Fitting a nanobody to a thioredoxin-like domain

An arginine on one helix sits in the middle of the site this nanobody is modelled to cover. The target is a thioredoxin-like fold domain-containing protein from Acidobacteriota. All structures and binding effects here are computed, and would take experiments to confirm.

Target: MAVSVIEILGSGCPHCYETFRVVRHVVDEAKLACRLDKVESLERMADLGVVSTPAIAFDGKVVFSGRIPKSEEVRRLLGLV

Starting nanobody: QVQLVESGGGLVQAGGSLRLSCAASRSIFGKYVIGWYRQAPGKQRELVADISTYGNPYYADSVKGRFTIARDNAKNTAYLQMNSLKPEDTAVYYCNAFDLDDPDNELWGQGTQVTVSS

Predicted structure:
């Protein structure tokens, strides 16, 4: 359950920023002690096997991709609901 | 239909200040996260600052310490106070609002030009 690093992967599009904002607000509301990184590196995305953006990775493992998540979906992914 | 209207842009000397306003056409601020993006010529649009429904602000590193975001839910208005402006802050600034529980329900203003001359 204890995610150390969350990566939001995508190259600077509004959907990528919106995904970052959704995840950040959930992390902040729950007061989680994890690092949240916005990653625009194509090399990092290729390393993780990202095929559609925006994508969310927990500790280097992609758990969500292809659209902006709802806040409830992020809570479920993090085990908060 | 809800509209976001930016105001307060203009031409300013380096080191000066501007205050941007984003007014919503109806009451949405209790549900939406309000933010400011900017886009300079030849660059991708970037998030400058946002403020949660509970008033918790976020700032991009490039503006932290110089810009302040606030919201007034009673007036359906958000503000971006921009101090110590630099030529690199020159851009079109866009107000944005979106619903965390329905991210496809996203609103954009038409943009306001900020030009900082040296």
């Amino acid at each position: 359950m204890a995610v150390s690093v969350i990566e939001i992967l995508g190259s600077g599009c509004p959907h990528c920023y919106e995904t970052f904002r959704v995840v950040r607000h959930v992390v902040d509301e729950a007061k989680l002690a994890c690092r949240l990184d916005k990653v625009e590196s194509l090399e990092r995305m290729a390393d993780l096997g990202v095929v559609s953006t925006p994508a969310i990775a927990f500790d280097g493992k992609v758990v969500f991709s292809g659209r902006i998540p709802k806040s409830e979906e992020v809570r479920r992914l993090l085990g908060l609901v | 239909q809800v509209q976001l209207v930016e105001s307060g842009g203009g031409l300013v000397q380096a080191g000066g200040s501007l205050r941007l306003s984003c007014a919503a056409s109806r009451s949405i601020f209790g549900k939406y996260v309000i933010g400011w993006y900017r886009q300079a010529p030849g660059k991708q649009r970037e998030l400058v600052a946002d403020i949660s429904t509970y008033g918790n602000p976020y700032y991009a590193d490039s503006v932290k310490g110089r810009f302040t975001i606030a919201r007034d839910n009673a007036k359906n208005t958000a503000y971006l106070q921009m101090n110590s402006l630099k030529p690199e802050d020159t851009a079109v600034y866009y107000c944005n609002a979106f619903d965390l529980d329905d991210p496809d329900n996203e609103l954009w203003g038409q943009g306001t030009q900020v030009t900082v001359s040296s």

Residues are numbered sequentially along each chain, with no antibody numbering scheme. The arginine is the target's R21, and its helix also presents Y17, E18, F20, V22, R24, H25, D28 and E29. A second patch runs from I68 to S71. At the start, the binder's framework residues Y37 and L47 cover Y17 and R21, its CDR2 loop faces R21 and R24, and CDR3 stretches from the helix to the second patch.

Each mutant is built from the best design so far, called the reference, and compared with it.

Does combining D50I with Y58R weaken the interaction? Prediction: yes, it weakens it. In the reference, the binder's D50 forms salt bridges with the target's R21 and R24, while its CDR2 neighbour Y58 lies against F20 and R24. The mutant cannot be placed reliably on the target. Removing a negative charge and adding a positive one beside these arginines plausibly sets up repulsion, though either mutation could be responsible.

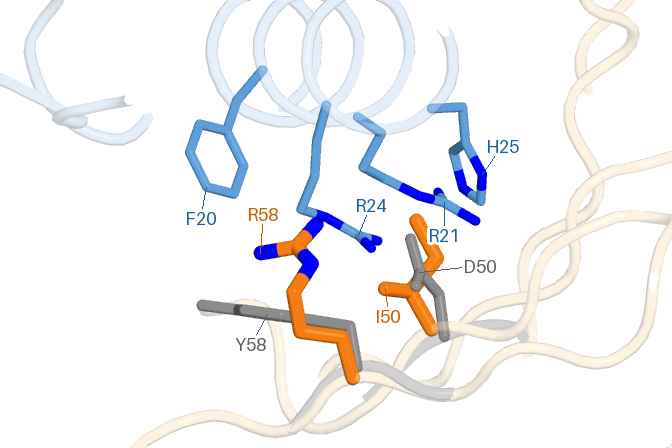
D50I and Y58R laid onto the reference pose near F20, R21, R24 and H25, with old side chains gray, new ones orange and target residues blue. Each close-up shows one of several predicted models, with close polar atoms joined by dashes; the text follows the consensus of the predictions, so the two can differ.

True or false: D101E would outperform the reference? Prediction: false, the two would tie. The binder's D101, in CDR3, hydrogen bonds to the target's S71. The longer glutamate keeps that bond and reaches R75 for a salt bridge, but the binder's V33 loses touch with H25. The changes may offset each other, and D101 stays.

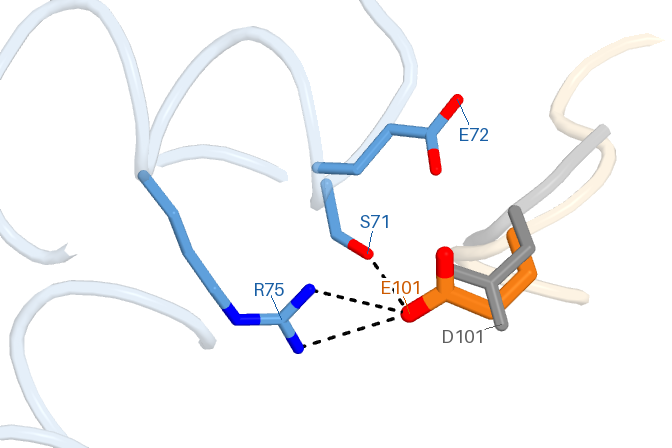
D101E with the target's S71, E72 and R75.

Would you expect V33L to destabilise the complex? Prediction: no, the complex is likely stabilised. Valine at this CDR1 position touches the target's H25, whereas leucine spans both H25 and R21. The binder's CDR2 gains too: Y54 settles against H25 and hydrogen bonds to E29, and N56 makes a backbone hydrogen bond with R24. The extra carbon seems to fill space along the helix and help seat the neighbouring loop. V33L joins the reference.

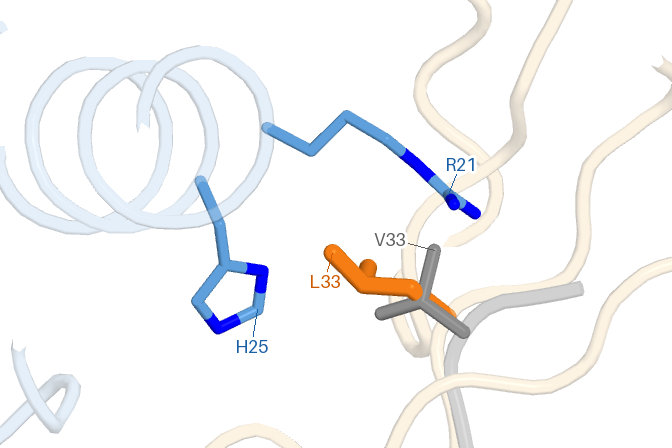
V33L with the target's R21 and H25.

How does D50Y alter the interaction? Prediction: it is greatly diminished. Tyrosine cannot reproduce the salt bridges from the binder's D50 to the target's R21 and R24, and the model finds no dependable binding arrangement. The likely cause is the lost charge, perhaps compounded by a bulky ring in a tight space.

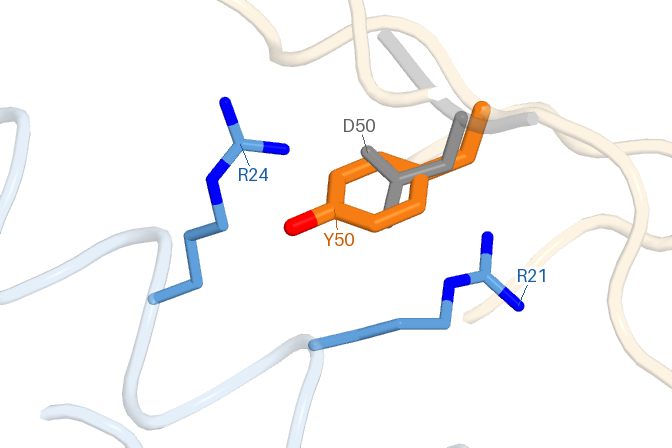
D50Y with the target's R21 and R24.

Do G35R and Y54F together weaken or strengthen the binder's grip? Prediction: they weaken it sharply. The binder's G35, in CDR1, only grazes the target's R21, and Y54 rests against H25 and E29, hydrogen bonding to the latter. The mutant's position is uncertain. Phenylalanine gives up that bond, but I suspect the large positive side chain introduced beside R21 matters more. The pair cannot settle the question.

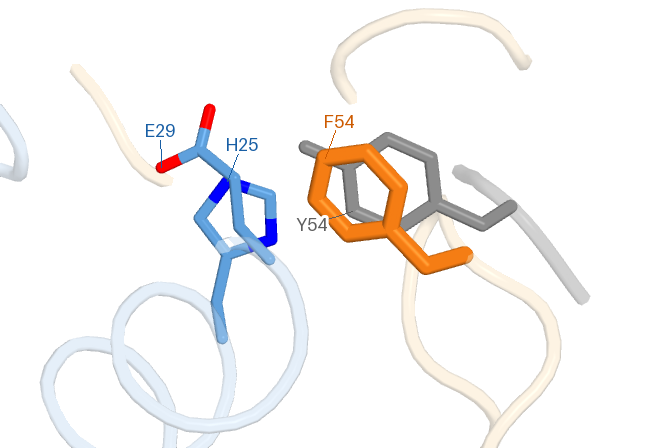
Y54F, one of the paired mutations, with the target's H25 and E29.

Does Y58W weaken the interaction? Prediction: no, the interaction tightens. Tryptophan meets the same target residues as tyrosine, F20 and R24, and the binder's framework residue E46 comes into contact with Y17. A broader ring probably covers the phenylalanine better and offers the arginine more aromatic surface to lean on. Y58W is carried forward.

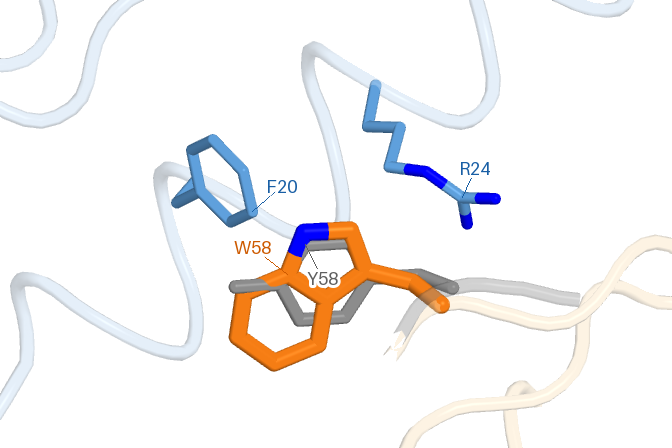
Y58W with the target's F20 and R24.

True or false: T53H would bind better than the reference? Prediction: false, they come out about level. The binder's T53, in CDR2, sits against the target's H25, and histidine only brushes it. That contact appears to contribute little, and threonine stays.

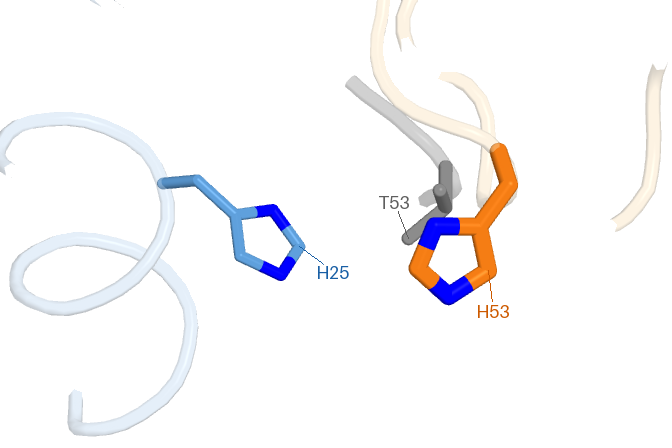
T53H with the target's H25.

Would you expect L100Y to destabilise the complex? Prediction: no, stability likely stays the same. The binder's L100, in CDR3, touches the target's V22 and H25 and shares a backbone-to-backbone hydrogen bond with S71. Tyrosine keeps that bond and the H25 contact, trading V22 for S71, while the binder's N56 loses a hydrogen bond to D28. A link made through the backbone may explain the tolerance for a different side chain. The reference is unchanged.

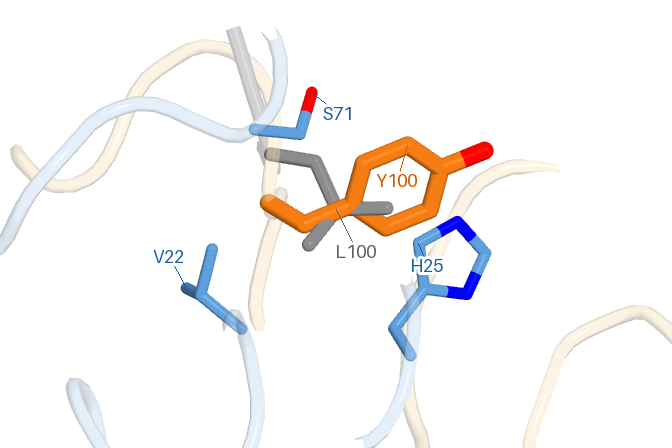
L100Y with the target's V22, H25 and S71.

How do W58E and F98N together alter the interaction? Prediction: it is severely diminished. The binder's W58 covers the target's F20 and R24, and F98, in CDR3, covers E18 and V22. With both rings replaced by smaller polar groups, no convincing complex emerges. Glutamate might seem a good partner for R24, but the pair sacrifices much nonpolar surface, which is the probable cost. The damage cannot be divided between them.

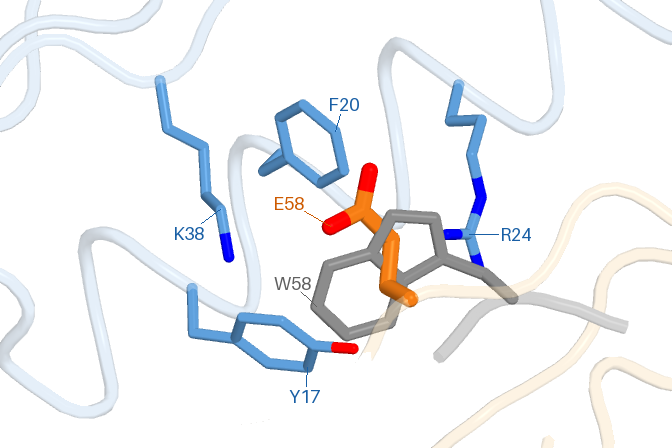
W58E, one of the paired mutations, with the target's Y17, F20, R24 and K38.

Does D50Y weaken or strengthen the grip now that the reference carries W58? Prediction: it weakens it drastically. Once more the salt bridges to the target's R21 and R24 are forfeited and the binder has no well-defined placement. The tryptophan nearby apparently cannot make up for the aspartate.

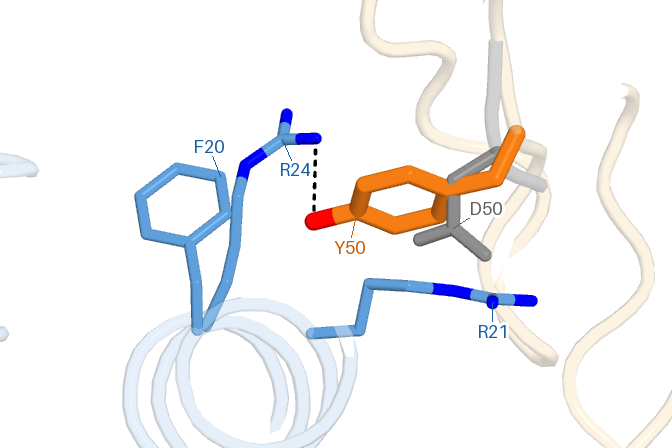
D50Y in the W58 background, with the target's F20, R21 and R24.

Does D101W weaken the interaction? Prediction: yes, by a large margin. The binder's D101 hydrogen bonds to the target's S71, and with tryptophan there the model cannot settle on a complex. Since glutamate is tolerated, a large, mostly nonpolar ring may simply be a poor fit for this polar edge of the site.

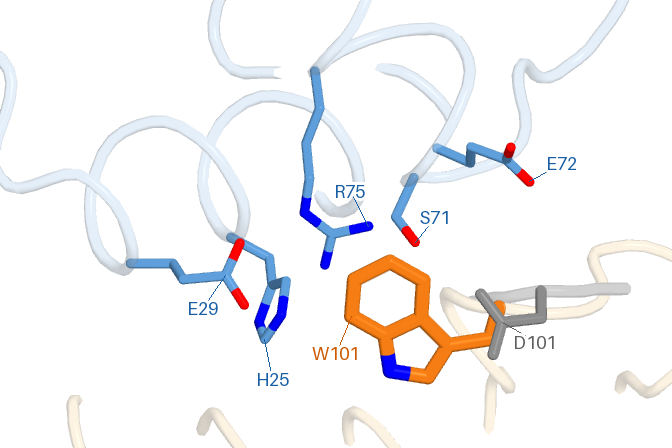
D101W laid onto the reference pose near the target's H25, E29, S71, E72 and R75.

True or false: N56S with F98L would outperform the reference? Prediction: true, it would. In CDR2, serine keeps asparagine's hydrogen bond to the target's D28 and adds a backbone one with R24. In CDR3, leucine keeps phenylalanine's contacts with E18 and V22 and also meets R21. The binder's L100 now touches S71, while E46 slips away from Y17. Smaller side chains may let both loops sit more snugly, though neither mutation can claim the gain alone. Both enter the reference.

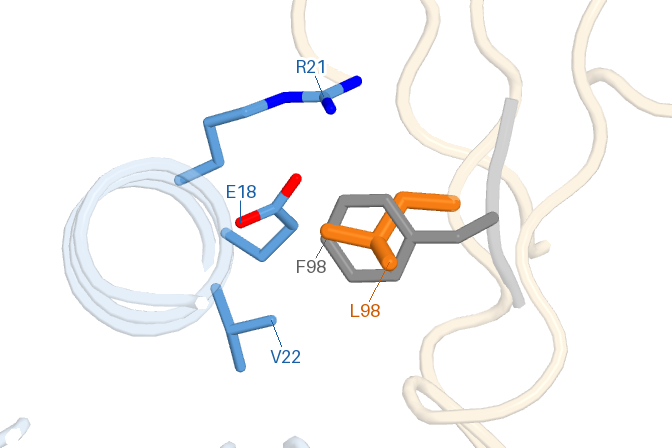
F98L, one of the paired mutations, with the target's E18, R21 and V22.

Would you expect L98W to destabilise the complex? Prediction: yes, it is likely destabilised a great deal. Tryptophan still touches the target's E18 and V22 but loses leucine's contact with R21. Hydrogen bonds vanish across the interface: binder L33 to target R21, S56 to D28, and L100 to S71. This suggests an oversized ring propping the binder away from the helix.

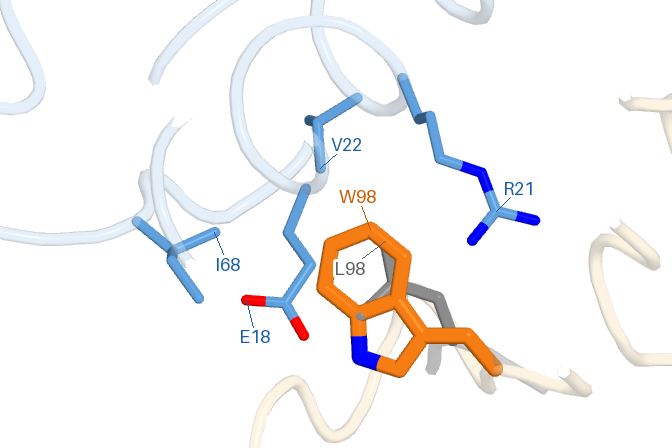
L98W with the target's E18, R21, V22 and I68.

How does L33E alter the interaction? Prediction: it is greatly diminished. The binder's L33 nestles against the target's R21 and H25, with a backbone hydrogen bond to R21. The glutamate mutant has no trustworthy placement. Even with an arginine close by, this position seems to want nonpolar contact, as valine and leucine provide, and burying a charge is probably costly.

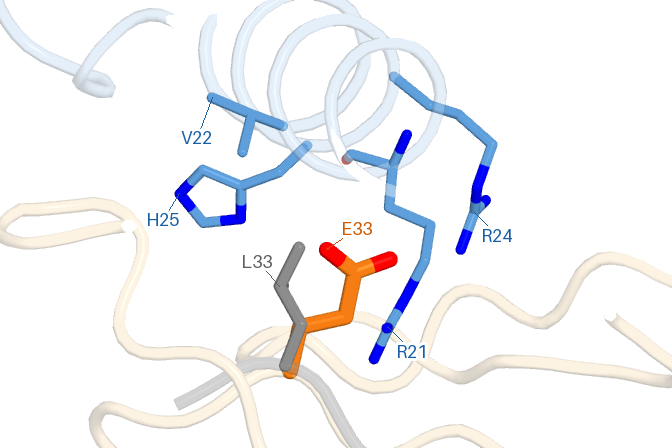
L33E laid onto the reference pose near the target's R21, V22, R24 and H25.

Do T53V and N96Y together weaken or strengthen the grip? Prediction: they weaken it heavily. The binder's T53 touches the target's H25, and N96, at the base of CDR3, hydrogen bonds to R21. The mutant's binding geometry is unresolved. Valine is about the size of threonine, so tyrosine crowding R21 is the likelier culprit, but neither mutation is tested alone.

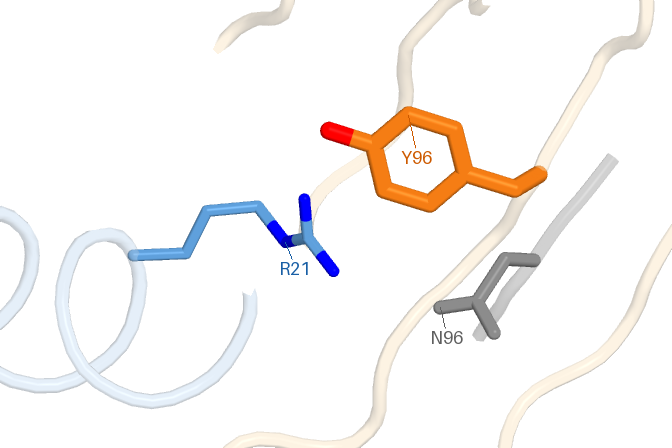
N96Y, one of the paired mutations, with the target's R21.

Does Y54S weaken the interaction? Prediction: no, the interaction tightens. The binder gives up tyrosine's contacts with the target's H25 and E29, including the hydrogen bond to E29. Serine bonds to D28 instead, and the adjacent T53 gains a hydrogen bond to H25. A short hydroxyl side chain may let CDR2 approach this polar stretch of helix more comfortably. Y54S is carried forward.

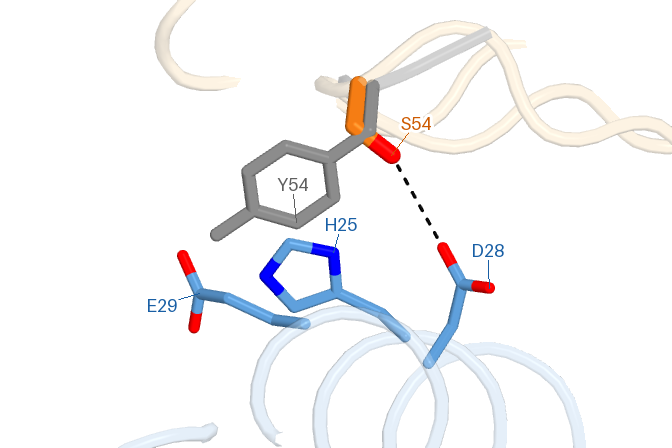
Y54S with the target's H25, D28 and E29.

True or false: L100P with D101T would beat the reference? Prediction: true, it comes out ahead. Proline keeps leucine's contact with the target's H25 and its backbone-to-backbone bond with S71, and adds a further backbone hydrogen bond to S71, while giving up packing against V22 and S71. The binder's D101 by now only skims K70, and threonine lightly touches K70 and S71. Its T53 loses hold of H25. Proline may stiffen CDR3 in a useful shape, but the credit belongs to the pair, and both are kept.

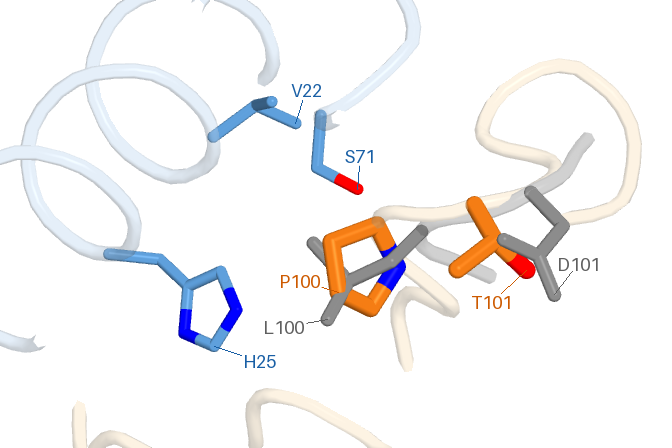
L100P and D101T with the target's V22, H25 and S71.

Would you expect I34M to destabilise the complex? Prediction: no, stability is likely about the same. Isoleucine and methionine at this CDR1 position both make only glancing contact with the target's R21. The binder's S54 loses its hydrogen bond to D28 with little apparent cost, which the contacts do not explain. I34 stays.

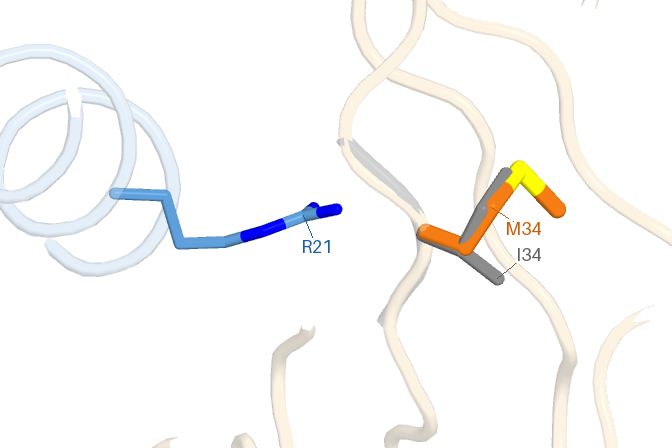
I34M with the target's R21.

The best design overall carries V33L, Y54S, N56S, Y58W, F98L, L100P and D101T. It is predicted to bind far better than the starting nanobody, and its interface is modelled with confidence.

Final nanobody: QVQLVESGGGLVQAGGSLRLSCAASRSIFGKYLIGWYRQAPGKQRELVADISTSGSPWYADSVKGRFTIARDNAKNTAYLQMNSLKPEDTAVYYCNALDPTDPDNELWGQGTQVTVSS

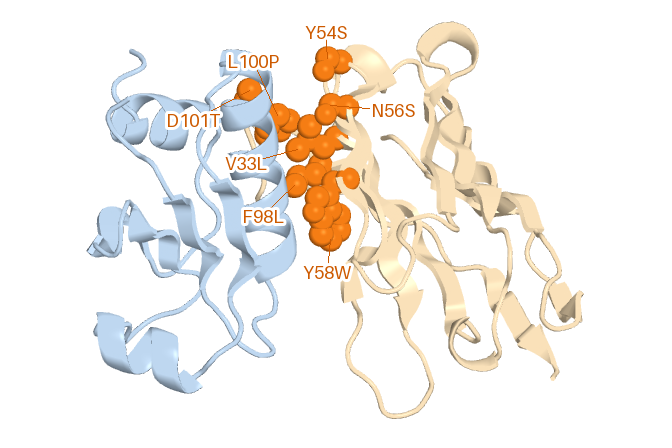
The whole final complex, with the target pale blue, the binder pale orange and the side chains that differ from the start as orange spheres.

So what does this target want? The predictions favor a binder organised around its R21. An aspartate at binder position 50 pairs with R21 and R24, while Y37 and N96 supply further hydrogen bonds to R21 and L47 lies against it and Y17. Those last three binder residues are never varied alone, so their case rests mainly on the modelled contacts.

Around that polar centre, the predictions favor nonpolar side chains of the appropriate size: leucine at binder position 33 against the target's R21 and H25, leucine at 98 against E18 and R21, and tryptophan at 58 over F20 and R24. Serines at 54 and 56 suit the target's D28. In CDR3, the favored arrangement has proline at 100 and threonine at 101, with the backbone bonded to the target's S71 and the binder's P103 resting against I68 and K70.

The predictions argue against replacing the binder's D50, putting an acid at 33, or placing tryptophan at 98 or 101. On the weaker evidence of paired mutations, they also discourage bulk at 35 or 96, a charge at 58 and a small polar residue at 98.